Researcher: The target is a bacterial coenzyme Q-binding protein COQ10 START domain-containing protein.

Target sequence: MPHIAEKRRLPWSPEQMFDLVADVRRYPEFLPWVVATRIRSENESEMIADMLVGFSALKEKFTSRVRFDRPRGIVVEYLDGPLRKLENNWAFAPDGEGGCIVDFQVDFAFRNVIFEKLAGQYLDSAFRKMVAAFETRAEALYGSSRSSATSVA

Starting minibinder: DDKKELKREMLSALLVVLMSIAQYAIAMAMYSSSSSGDSSSDDIRELAEEILEEIFEEMVEPIEKLFEEQ

Backbone model:
């Protein structure tokens, strides 16, 4: 079963990172393919949400269960949609300096086994390209100063 | 017809998976901007749209080849 994982240290606190990821109502604002969200039910530890995603002529609706353990983690399980399985695991741990170590994992399974093998190879590469592209463009747009201690050498 | 439906299902599944992994990359990019600004989500969304479109189109080609070889 395909699995994608990434771990990153950020200067935001675990609470800040959790609250950013947990705000499902705002997803259409920054996830361009998410057209709409509808919250079916919600309490402190769980949310059931429908999402409408679309790109070009493709439209798909899926239902997810979001389980909250603030500020330590979020588990998103896709209950109904075009996949056999999709589960996101987020973990937010203190880094000891007021920031956060973010651990992100995705497990997914396609209904077609042949496609799953092919897509799994492409999706890992696509994920890494996406992270790199966002890092590069964010540095260009927002100005990230990474001073080099070796600028003299 | 059956091939068209299978292809649509695969592309839809790909779209959903890409959306899921893009959430991570977008969250990382949002760290670079103030969470209080109204315009910060628009900037990040525009960046995400450009990157996701490029990646999706790149991944469609292997899927198209899969159906051509059948």
């Amino acid at each position: 079963m395909p699995h994608i994982a990434e771990k990153r240290r950020l200067p935001w606190s675990p609470e800040q990172m959790f609250d950013l990821v947990a705000d499902v109502r705002r997803y259409p604002e920054f996830l361009p393919w998410v057209v709409a969200t509808r919250i079916r039910s919600e309490n402190e530890s769980e949310m059931i949400a429908d999402m409408l995603v679309g790109f070009s002529a493709l439209k798909e609706k899926f239902t997810s269960r979001v389980r909250f353990d603030r500020p330590r983690g979020i588990v998103v399980e896709y209950l109904d949609g075009p996949l056999r399985k999709l589960e996101n695991n987020w973990a937010f741990a203190p880094d000891g300096e007021g920031g956060c170590i973010v651990d992100f994992q995705v497990d997914f399974a396609f209904r077609n086994v042949i496609f799953e093998k092919l897509a799994g190879q492409y999706l890992d590469s696509a994920f890494r390209k996406m992270v790199a592209a966002f890092e590069t463009r964010a540095e260009a747009l927002y100005g990230s100063s990474r001073s080099s201690a070796t600028s003299v050498a | 017809d059956d091939k068209k439906e299978l292809k649509r299902e695969m592309l839809s599944a790909l779209l959903v998976v890409l959306m899921s992994i893009a959430q991570y990359a977008i969250a990382m990019a949002m760290y670079s901007s103030s969470s209080s600004g109204d315009s910060s989500s628009d900037d990040i969304r525009e960046l995400a749209e450009e990157i996701l479109e490029e990646i999706f189109e790149e991944m469609v080609e292997p899927i198209e080849k899969l159906f051509e070889e059948q």

Modeller: Nothing here is measured; all structures and binding effects are computed.

Researcher: In the binder, Arg45 hydrogen-bonds to the backbone of target Pro28 and Pro32, while Glu54 has no steady partner. Is R45K/E54Q a gain, a loss or neutral?

Modeller: Neutral, as predicted, so we keep the starting design. Lys45 retains the bond to Pro28, probably standing in as another long, positive side chain. Gln54 only grazes target Lys129.

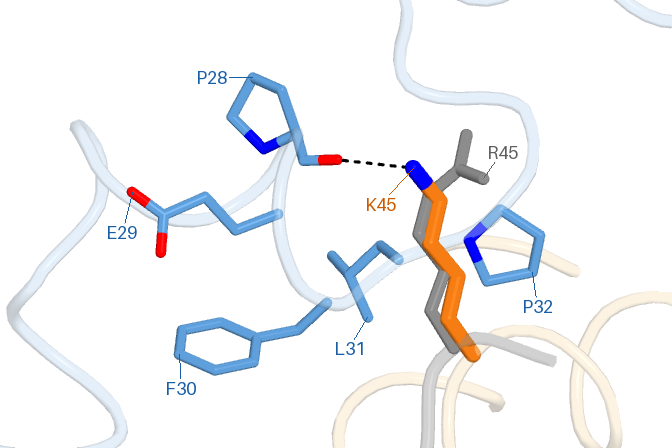
R45K beside target Pro28, Phe30 and Pro32, with the old side chain gray, the new one orange and target residues blue. Dashes in these pictures mark polar contacts in a single prediction; the text follows the consensus of the predictions, so the two can differ.

Researcher: Binder Leu14 brushes target Phe110 and Leu123, and binder Ile51 rests against Met130, Ala133 and Phe134. Does L14R/I51W damage the interface?

Modeller: Yes, predicted binding suffers badly, and the variant cannot be placed reliably. A charge among oily residues or an oversized ring could each be responsible.

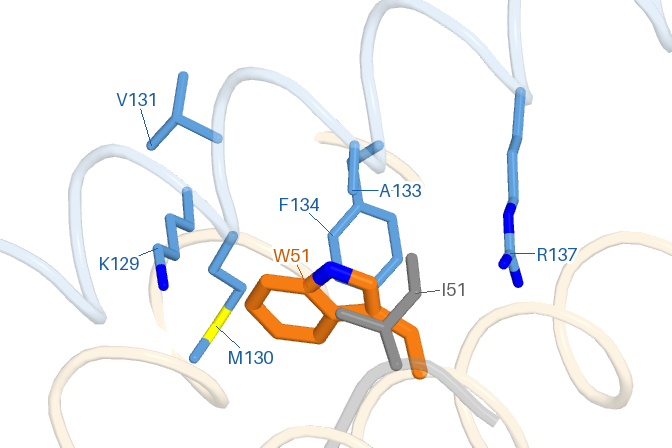
I51W laid onto the earlier design's pose, near target Met130, Ala133 and Phe134.

Researcher: Say we engineer in Y24F/I26K. Binder Tyr24 sits among target Glu6, Trp90, Phe104, Phe127 and Val131; binder Ile26 meets Phe30, Leu31 and Phe134. Gain, loss or no real change?

Modeller: A predicted loss. Phe24 keeps its neighbours, but Lys26 touches only Phe30. I suspect the charge suits that hydrophobic patch poorly.

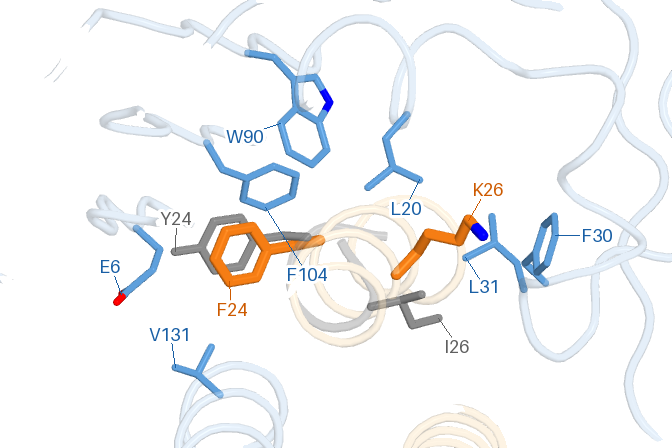
Y24F/I26K with target Phe30, Leu31, Trp90 and Phe104.

Researcher: Binder Ser32 skims target Ala138 and Tyr142, and binder Leu52 touches Pro32, Trp33 and Met130. How does binding shift, if at all, with S32K/L52M?

Modeller: Upward in the prediction, making this the best design so far. Lys32 lies along Ala138 and Tyr142 and forms a salt bridge with target Glu139. Met52 keeps Pro32 and Trp33. Lysine's reach may help, but neither swap is isolated.

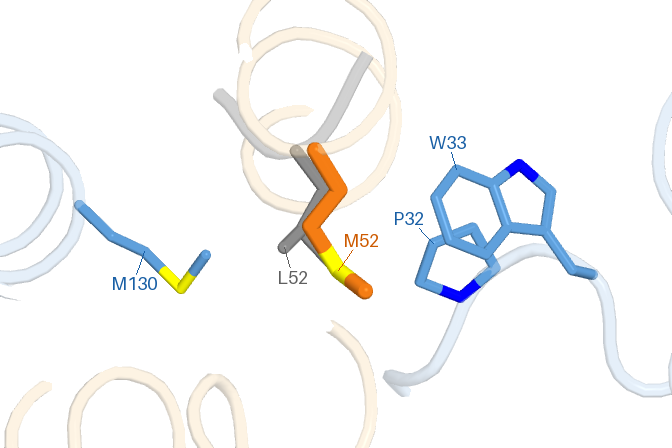
L52M near target Pro32, Trp33 and Met130.

Researcher: What verdict would you give I21D/R45Y? Binder Ile21 nestles against target Val106, Phe127 and Met130; binder Arg45 now lies against Glu29 and Phe30.

Modeller: Strongly unfavourable: predicted binding drops, and no dependable complex emerges. Burying aspartate among hydrophobic residues is probably costly, though Tyr45 may contribute.

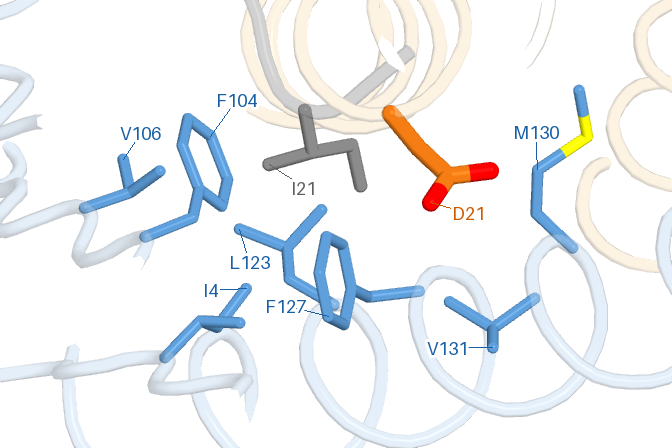
I21D amid target Val106, Phe127 and Met130.

Researcher: How would you label L14Y/K32V/S41A? In the binder, Leu14 grazes target Leu123, Lys32 pairs with Glu139, and Ser41 touches Phe30.

Modeller: Neutral by prediction, so it isn't kept. Tyr14 settles against Leu123 and Ala41 stays on Phe30. Val32 loses the salt bridge, which therefore seems dispensable.

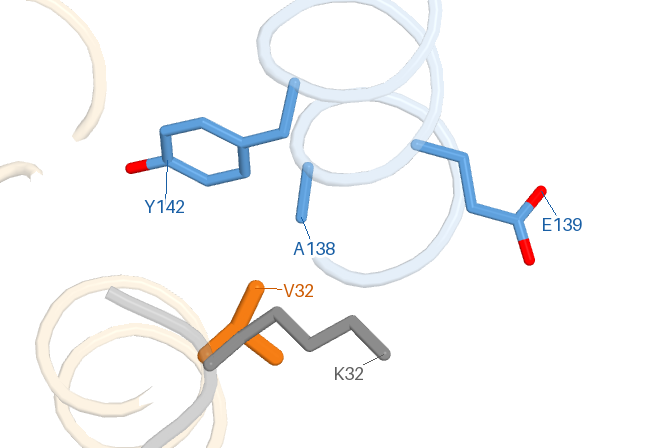
K32V beside target Ala138, Glu139 and Tyr142.

Researcher: Binder Ala13 touches target Pro82, Leu83 and Phe110, and binder Ala22 touches Met130. Would A13E/A22G hurt?

Modeller: No, binding is expected to hold, and we stay put. Glu13 adds a hydrogen bond to target Arg111's backbone while Gly22 nearly loses Met130; these may offset each other.

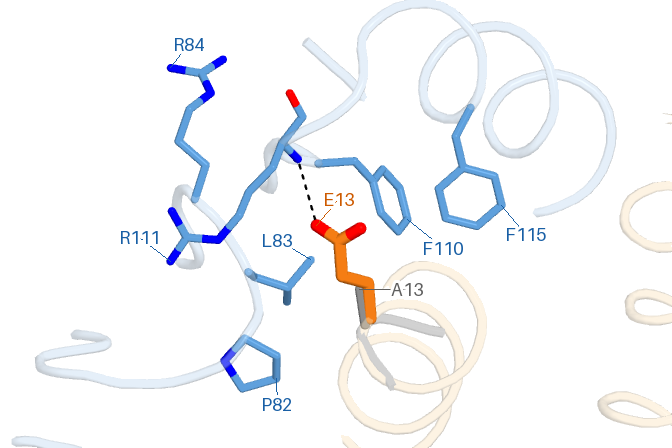
A13E near target Pro82, Leu83, Phe110 and Arg111.

Researcher: Suppose we make R8D/Y24F. Binder Arg8 now just brushes target Leu58, and binder Tyr24 occupies its aromatic pocket. Any change?

Modeller: No real change is predicted, so neither is kept. Asp8 meets Leu58, and Phe24 fills the same pocket. The hydroxyl seems optional, which points to I26K for the earlier loss.

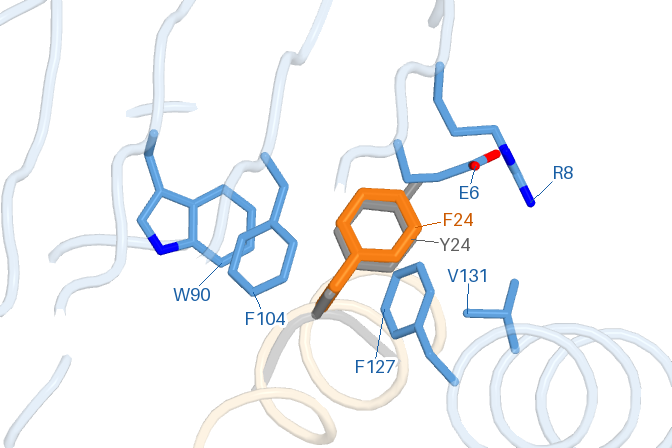
Y24F among target Trp90, Phe104 and Phe127.

Researcher: Binder Gln23 hydrogen-bonds to target Tyr78 and Asn88; binder Ala25 faces Met130, Val131 and Phe134. Which way does Q23D/A25I move binding?

Modeller: Sharply downward, in the model. Asp23 bonds to target Tyr27 instead, and Ile25 puts more bulk against the same neighbours. Lost bonds, a buried charge or crowding could explain it.

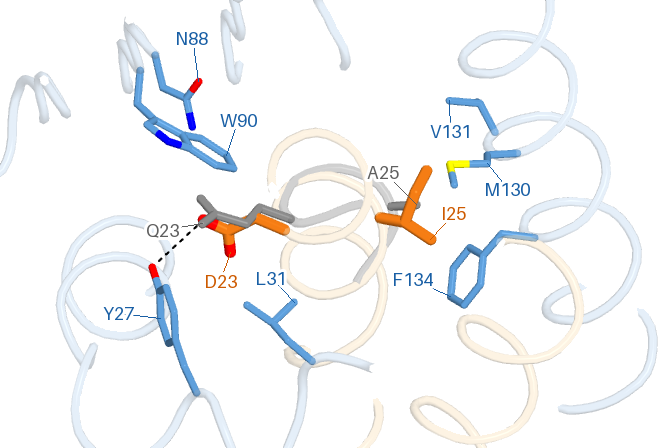
Q23D/A25I with target Tyr27, Asn88, Met130 and Phe134.

Researcher: Your verdict on S12V/S33V? Binder Ser12 hydrogen-bonds to target Glu60, and binder Ser33 touches Tyr142.

Modeller: Neutral; computed binding is flat, and we keep the serines. Val12 trades the bond for contact with target Leu58 and Pro82, perhaps an even exchange. Val33 stays on Tyr142.

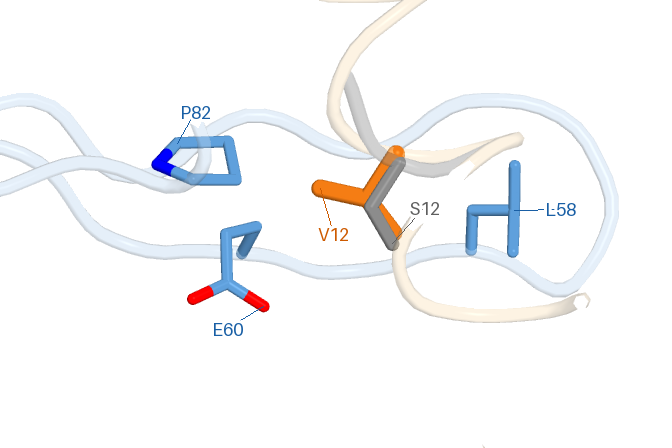
S12V beside target Leu58, Glu60 and Pro82.

Researcher: Binder Ser36 touches target Tyr142, and binder Leu66 touches Leu118. Is S36A/L66F a gain, a loss or neutral?

Modeller: A predicted gain, and now the best design so far. Ala36 stays against Tyr142, while Phe66 spans target Ile114 and Leu118. The ring may cover more oily surface, and alanine favours helices; either could help.

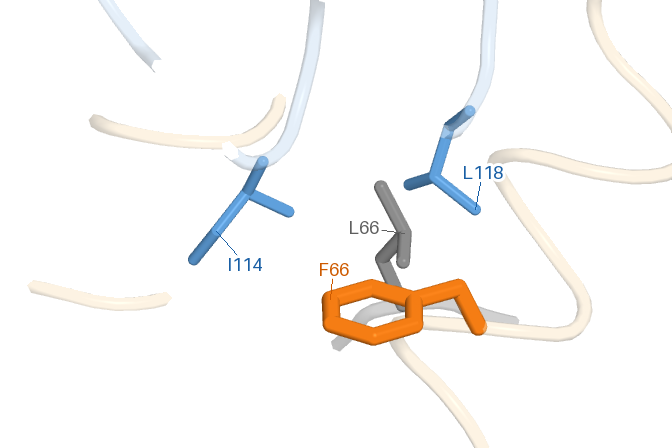
L66F against target Ile114 and Leu118.

Researcher: Does M10L/I44F/R45I harm the interface? In the binder, Met10 meets target Phe115, Ile44 meets Phe30, and Arg45 meets Glu29 and Phe30.

Modeller: Yes, predicted binding suffers. Leu10 adds target Phe110 and Leu118, Ile45 keeps its neighbours, and Phe44 leaves Phe30 for Phe134 and Leu141. Binder Ser20 loses its backbone bond to target Asn88, so the fit may be disturbed.

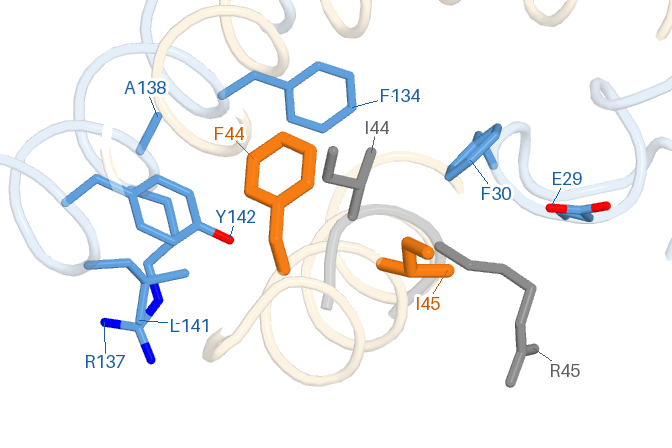
R45I/I44F near target Glu29, Phe30, Phe134 and Leu141.

Researcher: Say we introduce L14V/K32M/I55Y. In the binder, Leu14 touches target Phe115, Lys32 pairs with Glu139, and Ile55 meets Ala126, Lys129 and Met130. What happens?

Modeller: A modelled loss. Val14 moves to Phe110, Met32 keeps only Ala138, and Tyr55 retains its neighbours. Since losing that salt bridge was tolerated before, I suspect the altered shapes at 14 or 55.

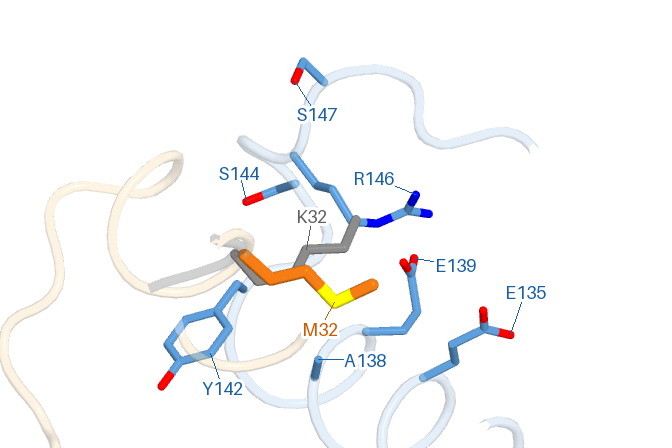
K32M near target Ala138, Glu139 and Tyr142.

Researcher: Does binding shift with A13N/A27M/K32L? In the binder, Ala13 lies by target Pro82 and Phe110, Ala27 touches Trp90, and Lys32 pairs with Glu139.

Modeller: Not appreciably in the prediction, so nothing carries forward. Asn13 keeps its neighbours, and Met27 reaches target Met17 and Val21. Leu32 holds only Ala138, again suggesting the salt bridge is optional.

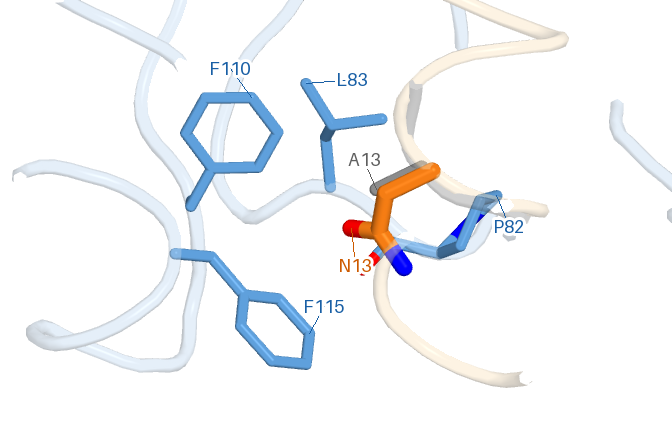
A13N among target Pro82, Leu83, Phe110 and Phe115.

Researcher: How do you judge A36I/R45V/I63F? In the binder, Ala36 touches target Tyr142, Arg45 touches Glu29 and Phe30, and Ile63 touches Phe115.

Modeller: Very unfavourable; predicted binding falls steeply. Ile36 loses its partner, Val45 meets Phe30 and Pro32, and Phe63 moves to Leu118 and Ala119. Binder Ser20 also loses contacts, suggesting a wider disturbance with no clear culprit.

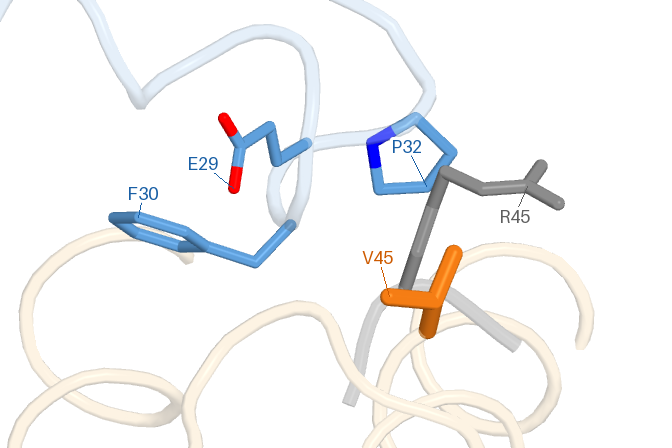
R45V beside target Glu29, Phe30 and Pro32.

Researcher: What label fits I21L/D43K/E53D? In the binder, Ile21 meets target Val106, Phe127 and Met130, Asp43 meets Leu141, and Glu53 meets Trp33 and Phe55.

Modeller: A predicted gain, which becomes the best design so far. Leu21 stays hydrophobic, exchanging Met130 for target Ile4. Lys43 adds Tyr142, and Asp53 hydrogen-bonds to Trp33. Any of these could improve the fit.

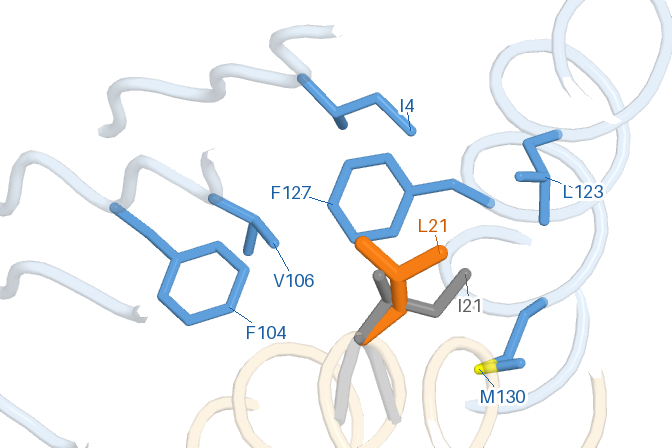
I21L among target Ile4, Val106 and Phe127.

Researcher: Would A13E/L14I/P62I do damage? In the binder, Ala13 touches target Pro82, Leu83 and Phe110, Leu14 touches Leu123, and Pro62 touches Tyr122.

Modeller: Yes, binding is expected to weaken. Glu13 bonds to Arg111's backbone again, Ile14 trades Leu123 for Phe110 and Phe115, and Ile62 stays on Tyr122. A13E was tolerated earlier, so branching near the backbone at 14, or losing the proline, seems likelier.

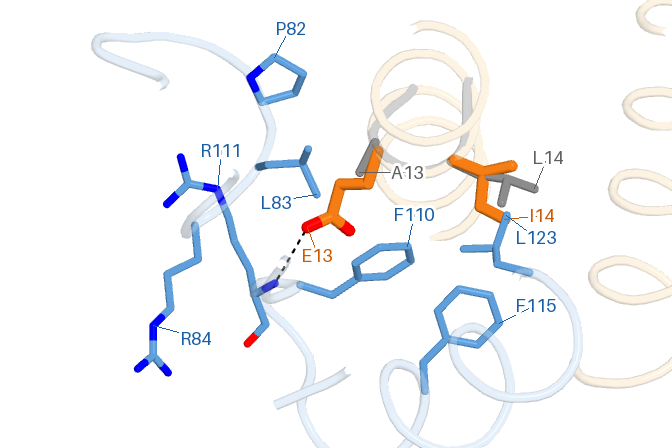
A13E/L14I near target Phe110, Arg111, Phe115 and Leu123.

Researcher: Suppose we build M19H/I44F. Binder Met19 lies against target Trp33 and Val53, and binder Ile44 against Phe30. Gain, loss or no real change?

Modeller: A predicted loss. His19 adds target Leu31 and Met51, and Phe44 adds Phe134 and Tyr142, but binder Gln23 loses its bond to Asn88. Polar histidine may suit this oily site poorly, though I44F has now appeared in two losing rounds.

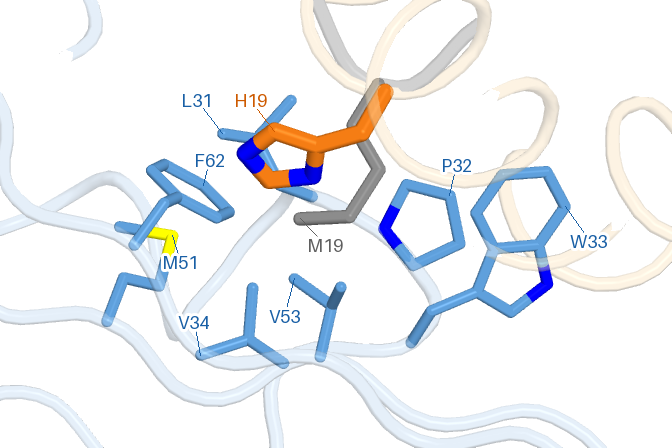
M19H among target Leu31, Trp33, Met51 and Val53.

Researcher: Which design comes out best overall?

Modeller: The one carrying I21L/S32K/S36A/D43K/L52M/E53D/L66F, predicted to bind far better than the start, with a confidently modelled interface.

Final sequence: DDKKELKREMLSALLVVLMSLAQYAIAMAMYKSSSAGDSSSDKIRELAEEIMDEIFEEMVEPIEKFFEEQ

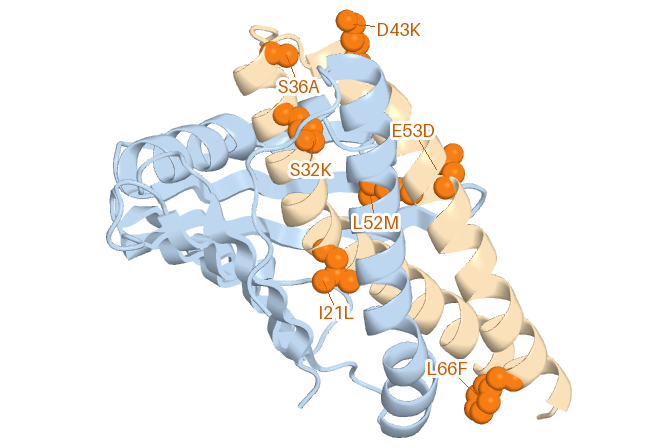
The whole final complex, with the target pale blue, the binder pale orange and changed side chains as orange spheres.

Researcher: What does this target want from a binder?

Modeller: The predictions favour a largely hydrophobic first helix: methionine at binder position 19, leucine or isoleucine at 21, an aromatic ring at 24 and isoleucine at 26. Binder Ser20 and Gln23 supply hydrogen bonds to target Asn88.

On the second helix, they favour Ile51 against target Met130 and Phe134, Met52 and Asp53 by Trp33, Phe66 on Ile114 and Leu118, and arginine or lysine at 45. Binder positions 12, 13 and 32 look more forgiving.

They argue against charges at binder positions 14, 21 and 26, aspartate at 23, valine or isoleucine at 14, and extra bulk at 25, 44 and 51. Those swaps all came with others, so each warning is an inference.